Editing an antibody against an Hpt domain

The binder, an antibody Fv, covers a helical surface where hydrophobic side chains lie among polar and charged ones. That surface belongs to an Hpt domain-containing protein from Opitutaceae. All structures and binding outcomes here come from a model, and none has been measured.

Target sequence: MDTSPSNPPNLALAQLMDVVGPESTRDLVSTYLKEFDGLIRTMAGGDREAQHRATHALKSSSRHMGLLTLSGRLQALESRLLTPGGQITAQDLAAVTEEFNRASKPLRTFVHTGG

Starting Fv: VH: EVQLVESGGGLVQPDGSLRLSCAVSGYTDYIGSYSNWIRQTPGKGLEWVASVSDSGYTEYNPSVKGRITISRDGSKNTFYLQMNSLRAEDTAVYYCAKSYPSGSLFGFDVWGQGTLVTVSS VL: DIQLTQSPSSLSASVGDRVTITCRASKSLNEIRKLFFNWYQQKPGRAPKLLIYAASNLQSGVPSRFSGSGSGTDFTLTISSLQPEDFATYYCQQRYRNLRTFGQGTKVEIK

Modelled complex:
Amino acid sequence: MDTSPSNPPNLALAQLMDVVGPESTRDLVSTYLKEFDGLIRTMAGGDREAQHRATHALKSSSRHMGLLTLSGRLQALESRLLTPGGQITAQDLAAVTEEFNRASKPLRTFVHTGG
Amino acid sequence: EVQLVESGGGLVQPDGSLRLSCAVSGYTDYIGSYSNWIRQTPGKGLEWVASVSDSGYTEYNPSVKGRITISRDGSKNTFYLQMNSLRAEDTAVYYCAKSYPSGSLFGFDVWGQGTLVTVSS
Amino acid sequence: DIQLTQSPSSLSASVGDRVTITCRASKSLNEIRKLFFNWYQQKPGRAPKLLIYAASNLQSGVPSRFSGSGSGTDFTLTISSLQPEDFATYYCQQRYRNLRTFGQGTKVEIK
């Protein structure tokens, strides 16, 4: 039984934890993990404004979580949505989801071992 | 786009109780946020009171801990401030506010218009 | 605890003037902590409105004449050419740990 705070899985989360403490950091990570699928479904929808808002939100949150590769992919998709005729494809969403599944594993460990 | 409306303020006697409500309307794509209460008096200015995250994690200003409780209903559209054992120094305009990860993260991105609480005998 | 002290407490200025408001933190804010340093505008009888977040980022819908800068203990809000709608009280704010704290405010008045 480990009652010590979990080590943050990356520099961004270590810095965030220094500012706001371990409980607030775990709460943000938990919420990010929980809300990911819903934002992806919104990005897959037909409403361009909603797609852009979801892409922007996921990009910002991924950066706060220290998932910089994922945030970079989302920035490219956000830029594409701002271009006339630009579209998010099923292949784009699959690539985002695959990166999330890989990159989020240390985050899931962080949330569960720190609880 | 997002709008907040406070209700429940009014006159209350010392040691009394009051519950404030904040109704949230408008569209948002991401709900990983904090719901907040801030109060304002001429003497103390703006003072953060309490925050609750979408998952129910709460934080309180030590000045109000033990007397004041922030909570949410089961939806994402309403949150509350329960105030007990009220004192004269709790007299203030109370604002609700939302914080967003795509904005300030932990500042106060959108505010309601405020509701006055007056504690007097 | 980090205390925020604004200066001046009030000032009088004319439309078109350049206005600078400072906020001093009682402890130095490193490059990471300043990411949670914000500025608000409040007009009489109204709620505060976020102007600047993360020390220097302009909130959507805020005119470009507003800017923020600073590091360490000293932060500034600048209005490059004061407009009639800018007469208000301005507050700085920061978060460290579980505390969110505000400066005492700076009132900007006509003349």

Heavy-chain residues carry the prefix H:, light-chain residues carry L:, and residues without a prefix are the target's. Numbering is sequential along each chain. Each design is made from, and compared with, the parent sequence, meaning the best so far.

1. Does H:Y57I + L:R33P improve the fit to the target? No, predicted binding worsens. In CDR-H2, H:Y57 lies against E23, S24 and D27, whereas isoleucine only grazes S24. In CDR-L1, proline gives up the arginine's salt bridge to D18 and its packing on V19. Both edits shorten a side chain that reaches the target, so either could be responsible.

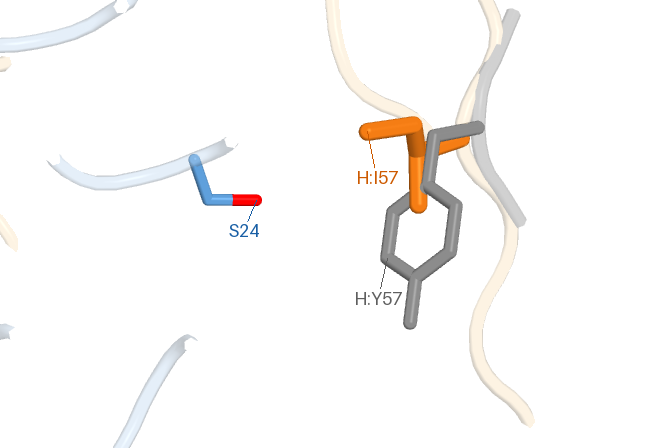
H:Y57I near S24, with the old binder overlaid on the new pose, the old side chain gray, the new one orange and target residues blue. Throughout, dashed lines are the polar contacts of just the one model drawn; only those that persist from model to model count as bonds in the text.

2. Assume H:S102F + L:I32V is introduced. Is binding predicted to drop? No, it is predicted to rise, and this design becomes the parent sequence. H:S102 in CDR-H3 only brushes H56 and S60. Phenylalanine packs against L28, S61, H64 and M65, and its backbone hydrogen-bonds to S60. L:V32 rests on Q15 just as isoleucine does. The likelier source of the gain is the ring covering a partly hydrophobic patch, although the edits are not tested separately.

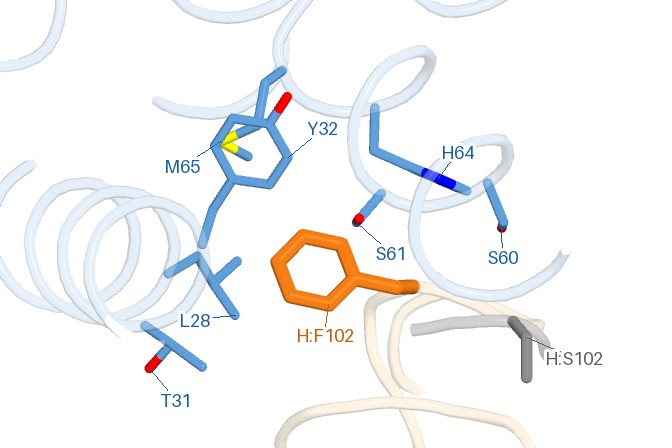
H:S102F among L28, S61, H64 and M65, with the old binder overlaid on the new pose.

3. What is the call on H:D29A + L:Y96I: keep, cut or indifferent? Cut, as predicted binding worsens. H:D29 in CDR-H1 lies against the oppositely charged R53, which alanine scarcely reaches. In CDR-L3, L:Y96 packs on V19, but isoleucine makes only glancing contact, and neighbouring L:R97 loses a hydrogen bond to the D18 backbone. Thinner contact at either site could explain the decline.

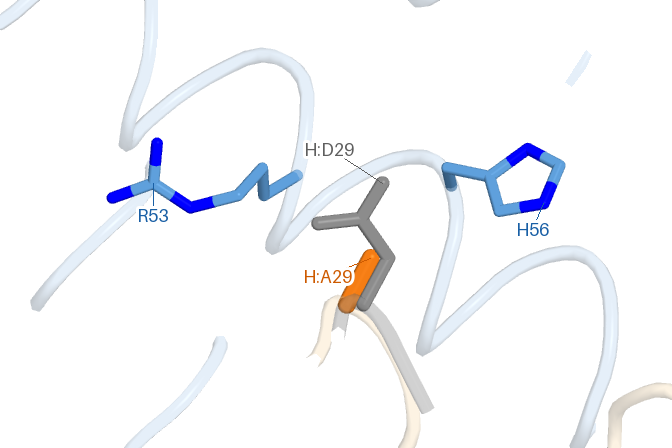
H:D29A near R53 and H56.

4. Does H:Y30F + H:F102W + H:L105I make a better match for the target? No, modelled binding worsens sharply. Tryptophan covers the same residues as H:F102, but the backbone hydrogen bond to S60 disappears. H:L105 in CDR-H3 packs on H64, while isoleucine, branched nearer the backbone, hardly meets it. H:Y30 in CDR-H1 loses its faint contact with H56 and S60. The larger ring may fit less comfortably, though these modest contact changes do not fully explain so large a fall.

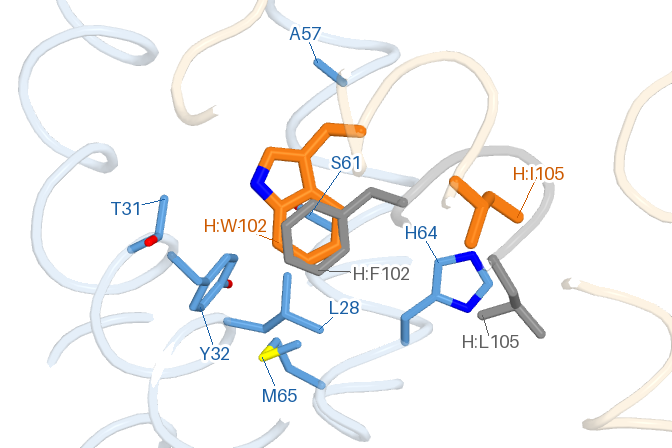
H:F102W and H:L105I beside L28, S61, H64 and M65.

5. Suppose H:G32Y + L:F36Y is introduced. Is binding predicted to drop? Yes, steeply. In CDR-H1, glycine only skims T31, whereas tyrosine hydrogen-bonds to D27 and packs on L28 and T31. Meanwhile H:F106 loses L28. L:F36 in CDR-L1 covers L16, V19 and V20, but tyrosine holds only V19. Its hydroxyl may suit this greasy patch poorly, and the new heavy-chain ring may crowd existing packing.

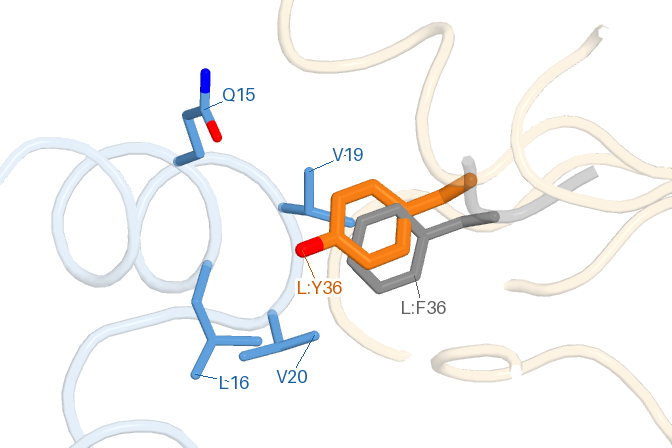
L:F36Y near L16, V19 and V20.

6. Is H:F102L + L:R33F one to keep, cut or shrug at? Cut, since predicted binding is far worse. Leucine retains S61 but gives up L28, H64, M65 and the backbone hydrogen bond to S60. L:F33 packs on V19, as arginine does in the parent sequence. The losses point to H:102, where hydrophobicity without the ring's reach seems insufficient.

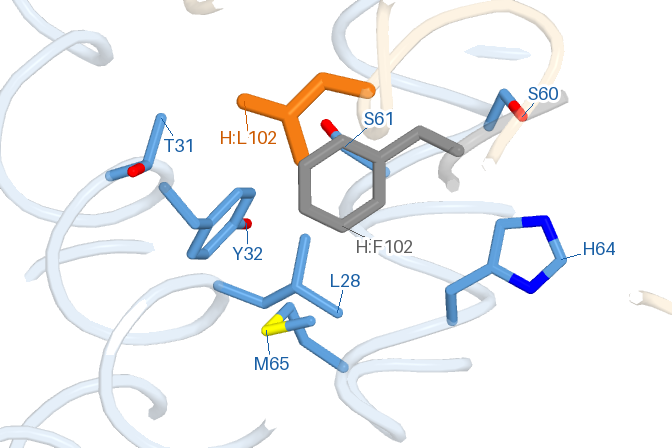
H:F102L among L28, S60, S61, H64 and M65.

7. Does H:Y30N + L:V32Q + L:R33S improve complementarity? No, computed binding worsens. Glutamine keeps the valine's contact with Q15, but serine is barely within reach of V19, and H:N30 has no stable contact. L:N30 gains a hydrogen bond to D18, while H:F102 slips off H64 and H:F106 off V20. The added polar contact apparently cannot repay the lost packing.

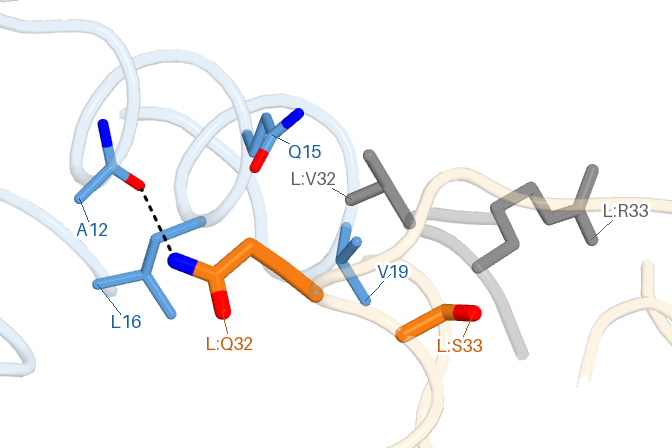
L:V32Q and L:R33S near Q15, L16 and V19.

8. With L:R33L + L:R95W in place, is binding predicted to drop? Yes, it is predicted to fall. Leucine takes over the arginine's packing on V19, and tryptophan in CDR-L3 does likewise on V20. However, H:F106 loses V20 and L:Y96 loses V19, even as L:V32 gains V19 and H:I31 gains Y32. An arginine's long stem can already cover a valine, and these hydrophobic replacements may disturb their neighbours.

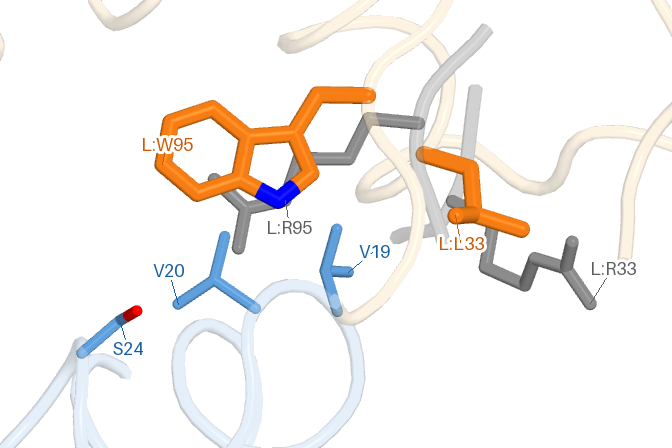
L:R95W and L:R33L near V19, V20 and S24.

9. Keep, cut or indifferent on H:F102K + H:F106Y? Cut, because modelled binding is much worse. Lysine abandons the patch around L28 and M65 and only brushes T31 and E35. H:F106 in CDR-H3 packs on V20 and L28, while tyrosine trades V20 for packing on S24 and a hydrogen bond to its backbone. The whole binder shifts, and CDR-H1 loses E35, L39 and R53. A charged side chain seems a poor substitute for the ring at H:102, though both edits may contribute.

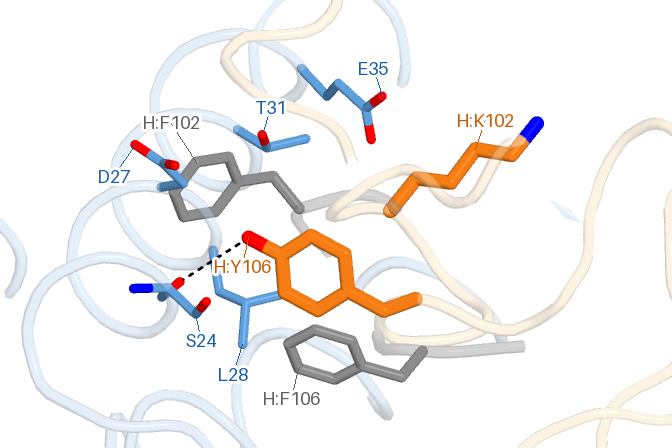
H:F102K and H:F106Y near S24, L28, T31 and E35, with the old binder overlaid on the new pose.

10. Does H:S53N + H:F106Q give a closer fit? No, predicted binding worsens greatly. In the parent sequence, H:S53 in CDR-H2 hydrogen-bonds to D27 and H:F106 covers V20 and L28. This design cannot be placed reliably on the target, so its contacts are unknown. Putting a polar amide against those hydrophobic residues is one plausible cost.

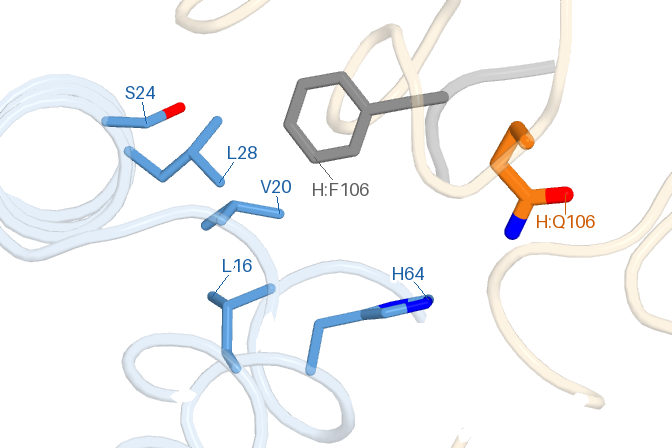
H:F106Q near V20, S24 and L28, with the variant overlaid on the parent sequence's pose.

11. Assume H:S53N + H:E59K + H:F106L is introduced. Is binding predicted to drop? Yes, by a wide margin. Asparagine preserves the hydrogen bond to D27, and H:59 in CDR-H2 goes from grazing S24 to forming a salt bridge with E23. Leucine, though, loses L28 and scarcely meets V20, which L:F36 also loses. Missing hydrophobic packing probably outweighs the new charge pair, but H:S53N is not cleared of blame.

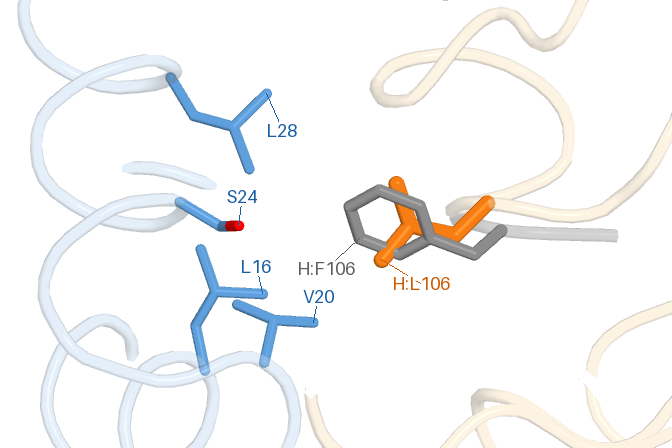
H:F106L near L16, V20, S24 and L28.

12. What about H:S53D + H:L105I: keep, cut or indifferent? Cut, as computed binding is far worse. No trustworthy pose emerges, so the fate of the H:S53 hydrogen bond to D27 and the H:L105 packing on H64 is unknown. Aspartate would put like charges together at D27, and isoleucine already met H64 poorly in design 4. Either could hurt.

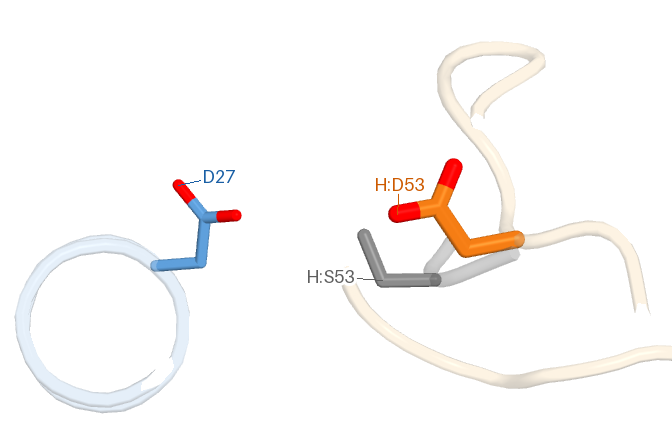
H:S53D near D27.

13. Does H:I31Y + H:Y34N + L:R95L complement the target better? No, predicted binding worsens considerably. In CDR-H1, H:I31 packs on E35, L39 and S61. Tyrosine keeps E35 and L39, adds A57 and hydrogen-bonds to S61. Asparagine loses the light touch of H:Y34 on S24 and D27, while L:L95 still packs on V20. These contacts offer no clear explanation for the large decline.

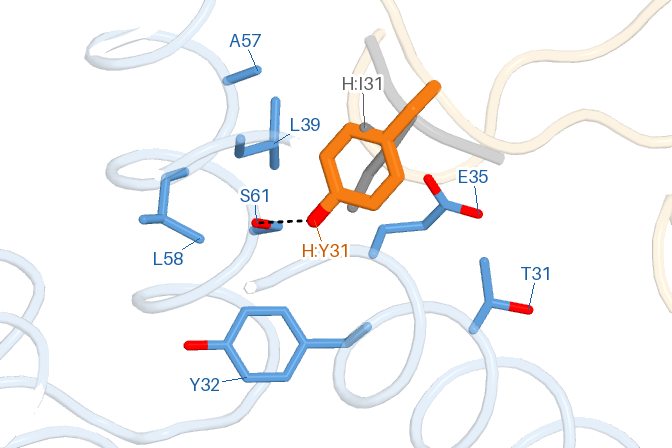
H:I31Y among E35, L39, A57 and S61.

14. Suppose H:Y34R + H:G103P is introduced. Is binding predicted to drop? No, it is predicted to rise, making this the parent sequence. Where tyrosine only skims S24 and D27, arginine hydrogen-bonds to S24 and forms a salt bridge with D27. Proline loses the glycine's faint contact with H64 but may stiffen CDR-H3. H:I31 moves from E35 and L39 to K34 and a backbone hydrogen bond with T31, H:P101 gains T31, and H:D29 leaves R53. The charge pairing is an appealing explanation, although proline may share the credit.

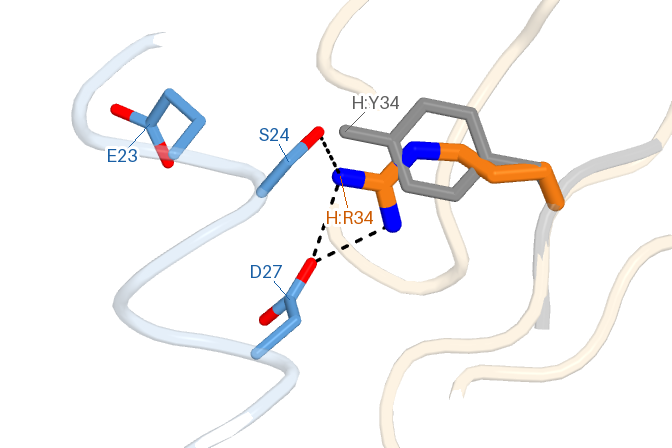
H:Y34R near E23, S24 and D27, with the old binder overlaid on the new pose.

15. Keep, cut or indifferent on H:D29S + H:G32N + H:D54L? Keep, since predicted binding improves and this design becomes the parent sequence. Glycine hardly meets D27 and T31. Asparagine packs on D27 and hydrogen-bonds to its backbone and to T31, while H:I31 gives up its own bond to T31. A compact amide seems to suit this polar spot better than the tyrosine of design 5. H:29 and H:54 in CDR-H2 make no lasting contact before or after, but removing their negative charges near an acidic helix may also help.

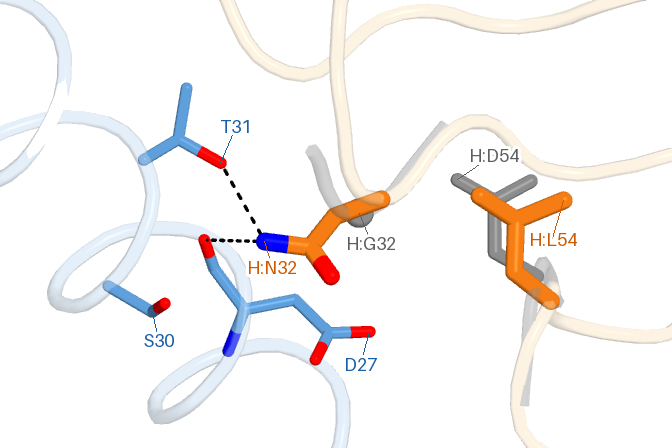
H:G32N and H:D54L near D27, S30 and T31.

Design 15 is the best overall, with a confidently modelled interface and far better predicted binding than the start. It carries H:D29S + H:G32N + H:Y34R + H:D54L + H:S102F + H:G103P + L:I32V.

Final Fv: VH: EVQLVESGGGLVQPDGSLRLSCAVSGYTSYINSRSNWIRQTPGKGLEWVASVSLSGYTEYNPSVKGRITISRDGSKNTFYLQMNSLRAEDTAVYYCAKSYPFPSLFGFDVWGQGTLVTVSS VL: DIQLTQSPSSLSASVGDRVTITCRASKSLNEVRKLFFNWYQQKPGRAPKLLIYAASNLQSGVPSRFSGSGSGTDFTLTISSLQPEDFATYYCQQRYRNLRTFGQGTKVEIK

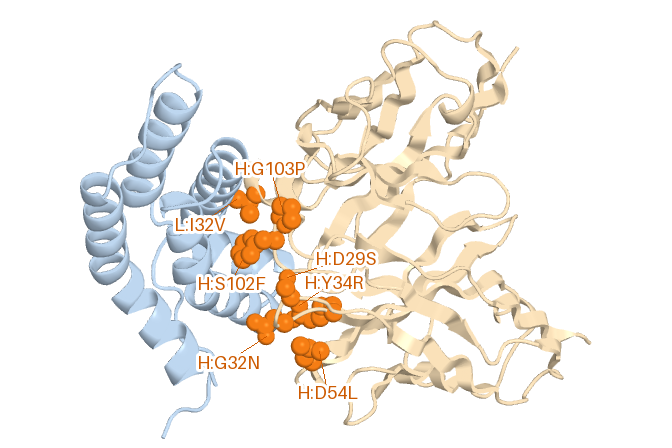
The final complex, with the target pale blue, the binder pale orange and side chains that differ from the start as orange spheres.

What does this target want? Every design combines edits, so preferences at single positions remain inferences. The predictions favor phenylalanine at H:102, finally against L28, T31, Y32, S61 and M65, supported by H:F106 on L28 and H:L105 on L28 and H64. Over L16, V19 and V20 they favor the nonpolar ring of L:F36, flanked by L:V32, L:Y96 and the arginines L:R33 and L:R95, with L:R97 pairing with D18. Along S24, D27 and T31 they favor a long, positive side chain at H:34 and a compact hydrogen-bonding one at H:32, with H:Y57 packing on E23.

The predictions argue against resizing or adding polarity to the three phenylalanines, putting isoleucine at H:105, placing an acid beside D27, and accepting a new polar contact at the price of established hydrophobic packing.